# Side-chain swaps in a minibinder against a NADAR domain protein

The target was a NADAR domain-containing protein from the leotiomyceta group of fungi, possibly represented here by a single domain. Its binding site comprised an exposed β-strand edge, a neighbouring helix and the surrounding loops.

Target sequence: MPSDKPRLYVALYPSGTTNNEERKYHWAFLGWKYEEVGLKNVRSTITLLTRILIAKVEYERRLVEIMRSQPVIQDDPNWRCRTWIASVLKELARDGKAVGTSQLDWETVEATARQCVASKTADGRYQRYEDLLKRKPTWDMLEIKETMT

Starting minibinder, 93 residues: KKKKFFLKVYFFFPGSLEKKGDKLAKSAEALAKKNVGNSASLRKELRSLFTSFAKENGLKGFPVDDLTDDVVDAAEAAEEDFMWVFVPPEYYQ

The binder's second strand paired with target Phe29 and Gly31, its third helix lay across target Tyr13, His26 and Trp32, and its Tyr10 and Phe12 met the target helix spanning Glu60 to Arg68. All structures and binding effects described here were computed, and none is a laboratory measurement. Each mutant was made from, and compared with, the best design so far, called the baseline.

## The binder's tail and the rim of the site

The S39N/Y91R mutant was about as good a predicted binder as the start. Position 39, in the second helix, had no lasting target contact with either side chain. In the tail, Tyr91 had only grazed the target, whereas Arg91 lay along the target loop from Gln74 to Trp79 and hydrogen-bonded to its backbone. The added contacts brought no clear benefit, and neither swap was kept.

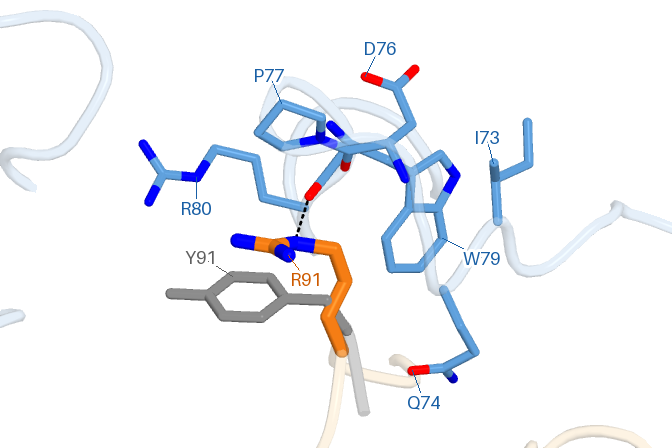
Y91R, with the old side chain in gray, the new one in orange and target residues, including Gln74, Asp76, Pro77 and Trp79, in blue. Throughout, dashed lines are the polar contacts of just the one model drawn; a bond that most other predictions lack is treated as absent in the text.

E79Y gave a poorer predicted binder. Glu79, in the third helix, had made no persistent contact with the target, and the mutant could not be placed reliably, so the contacts left this loss unexplained.

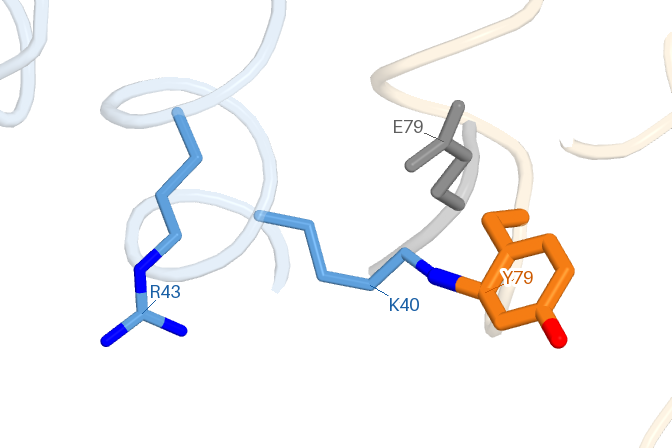
E79Y with target Lys40 and Arg43.

## The paired strand and its surroundings

With V85S, the design became a poorer predicted binder. Val85, in the second strand, had rested against target Leu30. The mutant's binding geometry was uncertain, but serine is less hydrophobic and less inclined to form strands than valine, and either property may have mattered.

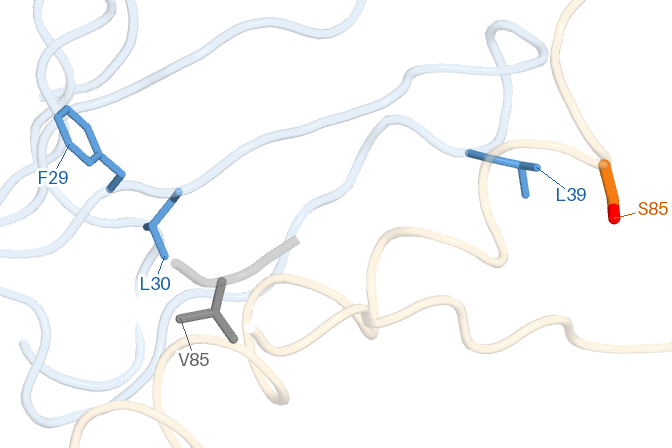
V85S, laid onto the baseline's pose, with target Phe29, Leu30 and Leu39.

E76H/M83D was also a poorer predicted binder. Glu76 in the third helix had only brushed target Arg43 to Thr45, while Met83 in the strand had packed against target Leu30 and Trp32. A charge on that hydrophobic patch was a plausible cost, although the mutant had no dependable pose and neither swap was tested alone.

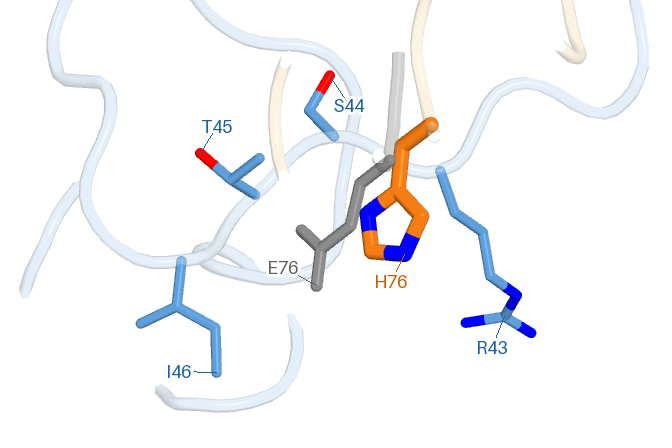
E76H with target Arg43, Ser44, Thr45 and Ile46.

K3R, near the binder's amino terminus, produced a poorer predicted binder. The swap preserved the charge, Lys3 had no stable target partner, and the mutant's placement was unclear. The contacts offered no explanation, and the start remained the baseline.

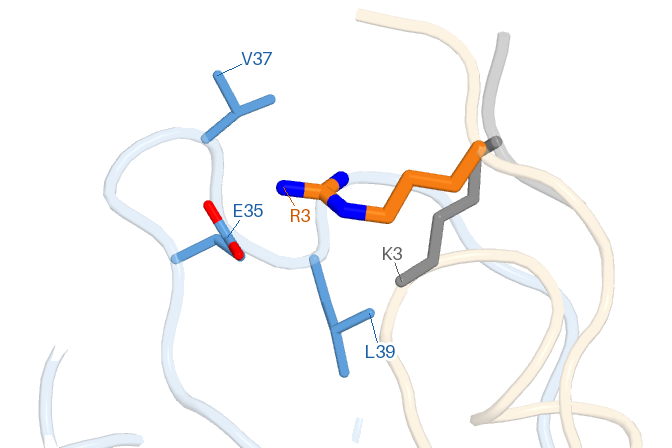
K3R with target Glu35, Val37 and Leu39.

## Helix and strand against the target's sheet

D70L made a far better predicted binder and became the baseline. In the third helix, Asp70 had hydrogen-bonded to target His26. Leu70 instead packed against target Tyr13, while binder Asp66 took up a hydrogen bond to His26. An aromatic ring offers a largely nonpolar surface, which probably suited leucine better than a carboxylate that is costly to strip of water.

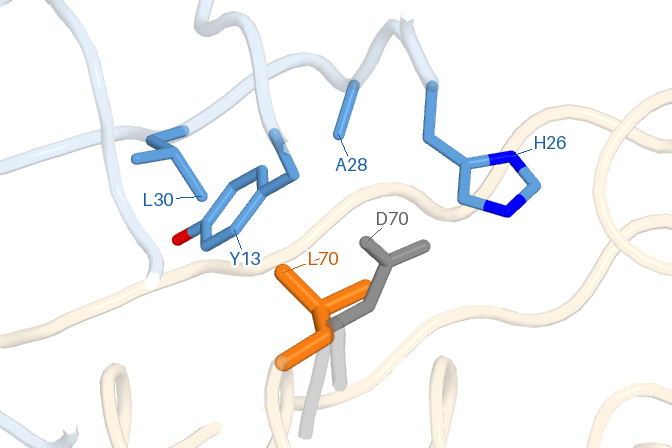
D70L with target Tyr13, His26, Ala28 and Leu30.

The F86V mutant was a far poorer predicted binder. From the second strand, Phe86 had reached target Leu8, Phe29, Val64 and Met67. Valine kept the backbone hydrogen bond to Phe29 but packed only against target Met67 and Trp84. It likely left the hydrophobic pocket between the target's sheet and helix underfilled.

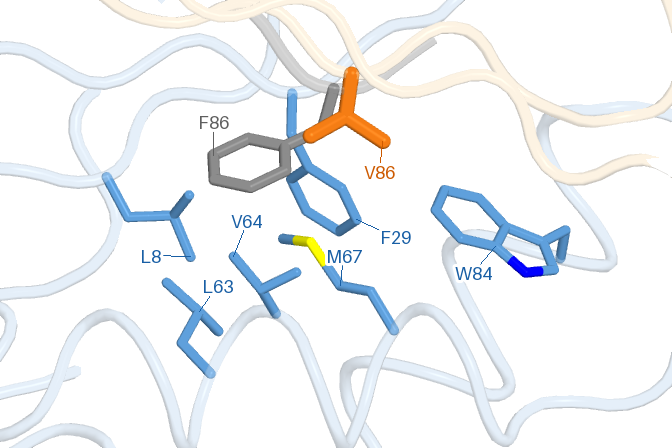
F86V with target Leu8, Phe29, Leu63, Val64, Met67 and Trp84.

## The third helix and the loop after it

L70V/E80T, both in the third helix, yielded a poorer predicted binder. Val70 still touched target Tyr13, while Thr80 lost the contact Glu80 had made with target Lys40 and scarcely reached Asn41. Both side chains were shorter, and either could have been responsible.

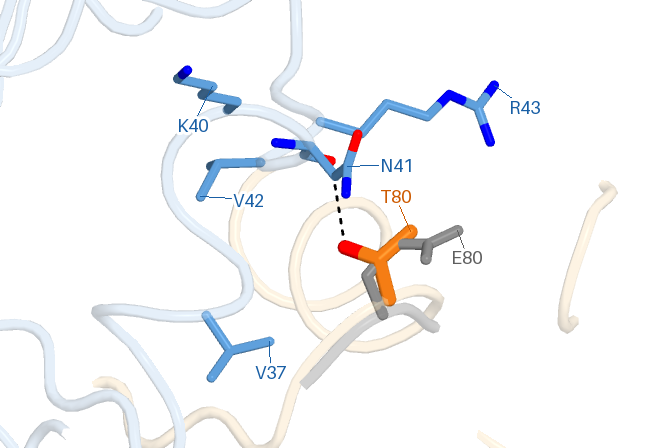
E80T with target Val37, Lys40, Asn41, Val42 and Arg43.

Swapping E80Q/D81E, where the helix met the loop, likewise gave a poorer predicted binder. Position 80 shifted from target Lys40 to Val42. Glu81 hydrogen-bonded to target Trp32 but gave up the packing and backbone hydrogen bond that Asp81 had made with Tyr34. The effects of the two swaps could not be separated.

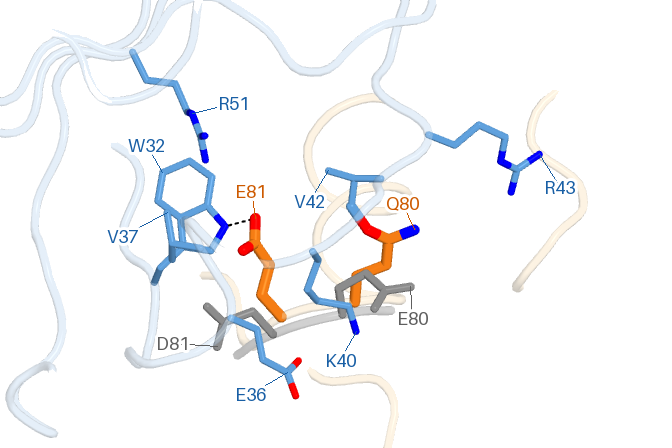
E80Q/D81E with target residues including Trp32, Lys40, Val42 and Arg43.

F82P was a better predicted binder and was carried forward alongside Leu70. In the loop leading into the second strand, Pro82 kept the same backbone hydrogen bond with target Lys33 and the same packing against Lys33 and Tyr34. The contacts therefore did not explain the gain, though a bulky aromatic ring may have been a poor fit for this loop.

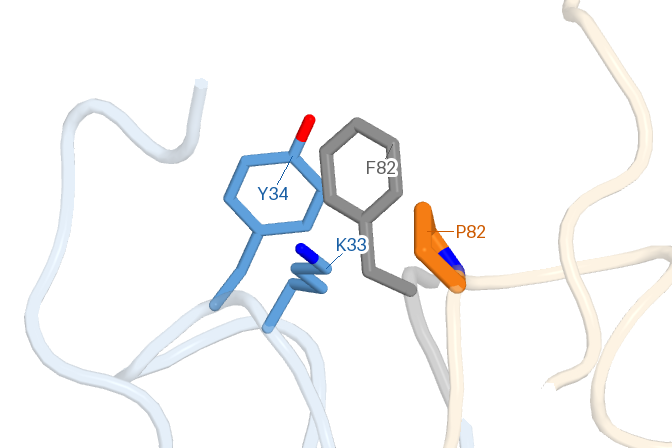
F82P with target Lys33 and Tyr34.

On that baseline, L70F made a poorer predicted binder. Phe70 touched target Ala28 as well as Tyr13, but neighbouring binder Asp69 lost its contact with target Thr47. The larger, stiffer side chain may have disturbed how the helix sat.

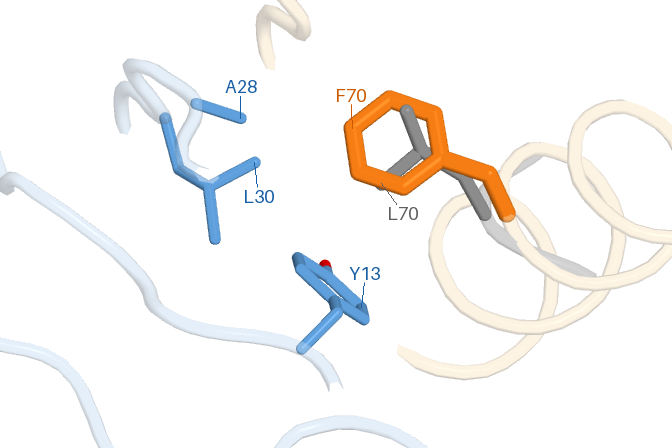
L70F with target Tyr13, Ala28 and Leu30.

L70A left the design a far poorer predicted binder. Alanine hardly reached target Tyr13, against which leucine had packed. Taken together, the swaps at position 70 suggested a need for a nonpolar side chain long enough to cover the ring without crowding it.

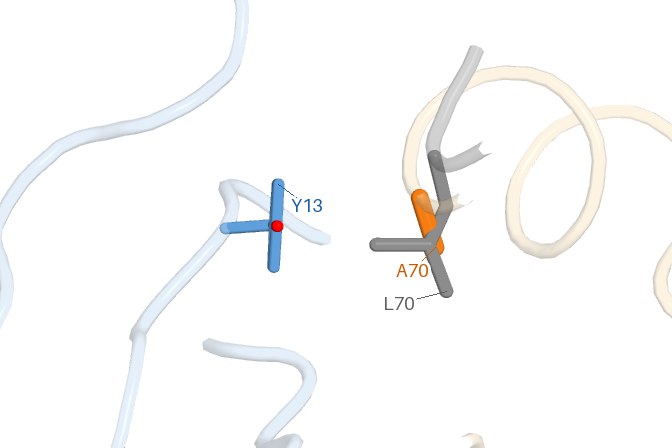
L70A with target Tyr13.

## The target's His26 patch and the pocket by Glu60

D66F/F86Y gave a better predicted binder, and both swaps entered the baseline. In the third helix, Phe66 gave up aspartate's hydrogen bond to target His26 and packed against both His26 and Tyr13. Tyr86 retained the strand pairing and pocket contacts, added target Leu30, Leu63 and Val64, and hydrogen-bonded to target Glu60. Both changes looked chemically favourable, but neither could be credited alone.

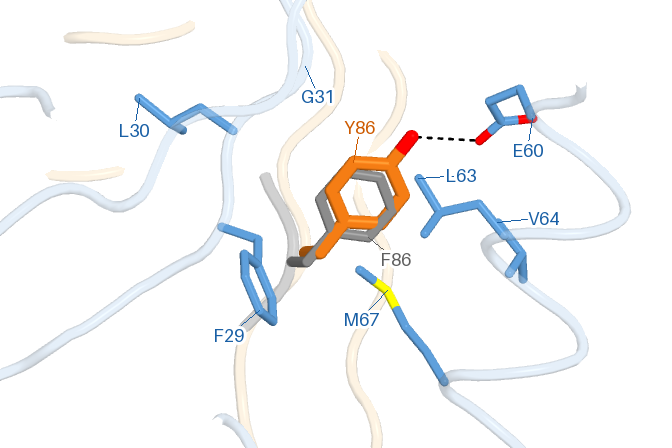
F86Y with target residues including Phe29, Leu30, Glu60, Leu63, Val64 and Met67.

The F66V mutant was a poorer predicted binder. Valine still touched target Tyr13 and His26, but binder Asp73 lost its packing against target Tyr13 and Ser44. A broad phenyl ring probably covered the two aromatic side chains more fully than a small branched group could.

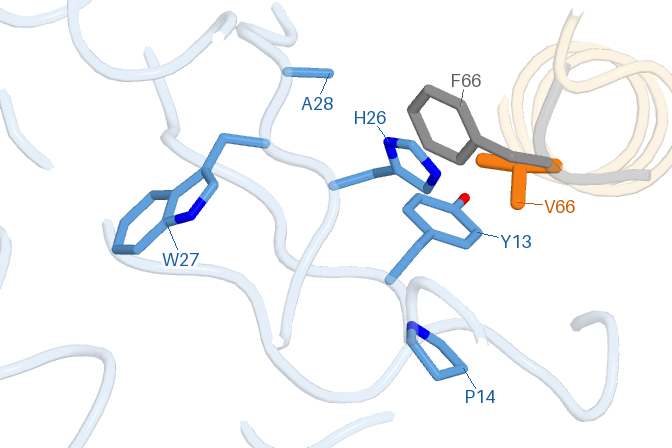
F66V with target Tyr13, Pro14, His26, Trp27 and Ala28.

Y86R resulted in a far poorer predicted binder. Arginine kept the backbone pairing and formed a salt bridge with target Glu60, but lost target Leu8, Leu30, Leu63 and Val64. Binder Tyr10 also lost its hydrogen bond to Glu60. A matched charge apparently could not replace an aromatic ring in this mostly hydrophobic pocket.

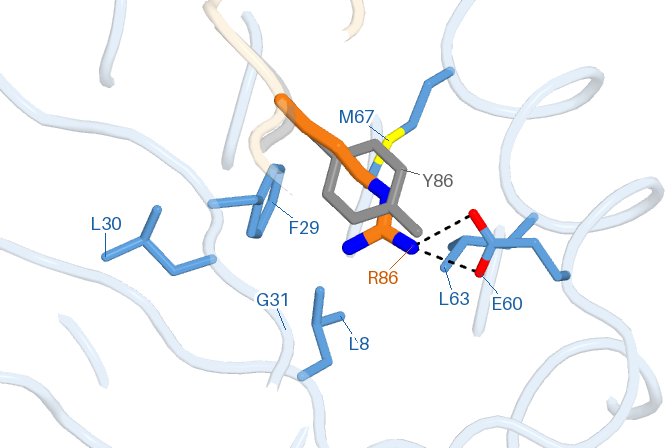
Y86R with target residues including Leu8, Phe29, Glu60, Leu63 and Met67.

## Around target Trp32 and Lys33

A77E/D81G was neither a clearly better nor a clearly poorer predicted binder. In the third helix, Glu77 kept alanine's contact with target Trp32 and added salt bridges to target Arg51 and Arg135. In the loop, Gly81 traded packing against target Lys33 and Tyr34 for a backbone hydrogen bond to Trp32. The effects may have cancelled or simply been small, and the baseline stayed.

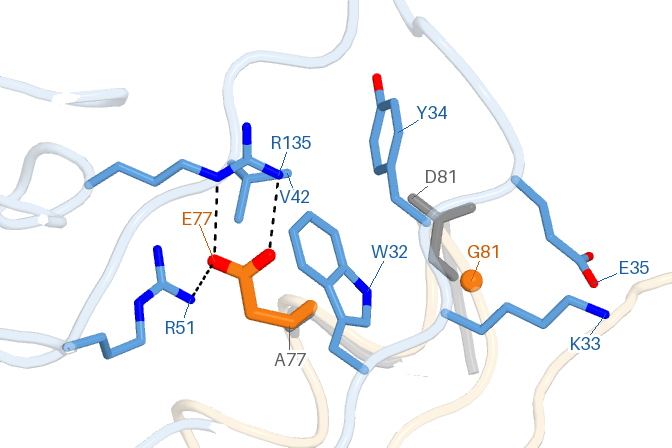
A77E/D81G with target residues including Trp32, Lys33, Tyr34, Arg51 and Arg135.

P82E roughly matched the baseline as a predicted binder and was not kept. Glutamate preserved the backbone hydrogen bond with target Lys33, added a salt bridge to it and touched Tyr34. Exposed salt bridges often contribute little because water competes for both charges. The tie also suggested that proline's rigidity was not essential here.

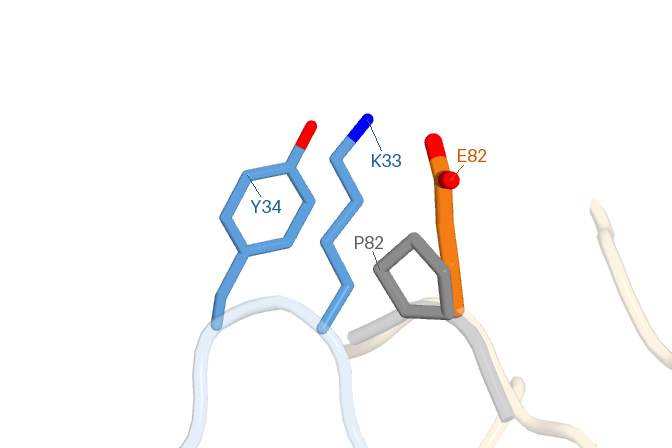
P82E with target Lys33 and Tyr34.

## The whole interface

The best design carried D66F/D70L/F82P/F86Y. It was a far better predicted binder than the start, and its interface was modelled with confidence.

Final sequence: KKKKFFLKVYFFFPGSLEKKGDKLAKSAEALAKKNVGNSASLRKELRSLFTSFAKENGLKGFPVDFLTDLVVDAAEAAEEDPMWVYVPPEYYQ

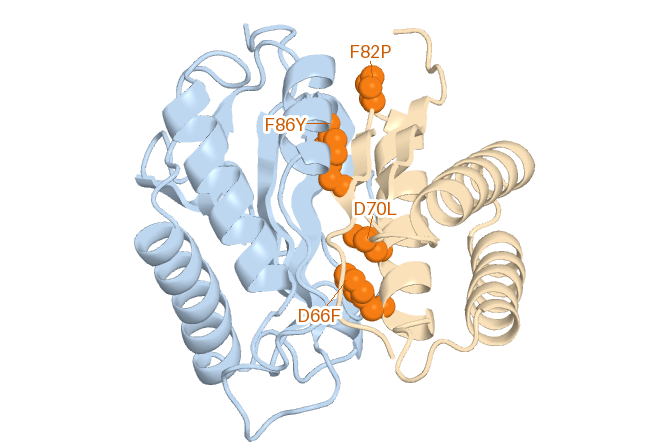
The final complex, with the target in pale blue, the binder in pale orange and the side chains that differ from the start as orange spheres.

The predictions favoured a binder strand paired with target Phe29 and Gly31, with an aromatic residue at binder position 86 filling the adjacent pocket. Tyrosine there also reached target Glu60, whereas valine and arginine were strongly disfavoured. Along the same strand, hydrophobic Val85 covered target Leu30 and was preferred to serine. The case for Met83 was similar but rested on a double swap.

On the third helix, the predictions favoured nonpolar cover for target Tyr13 and His26: leucine at position 70 over aspartate, alanine or phenylalanine, and phenylalanine at position 66 over valine. Loop position 82 accepted proline or glutamate in place of phenylalanine. Mutants with extra hydrogen bonds or salt bridges at the rim showed no clear predicted gain. The changes most worth avoiding were those that shrank or charged the side chains facing the target's hydrophobic surfaces.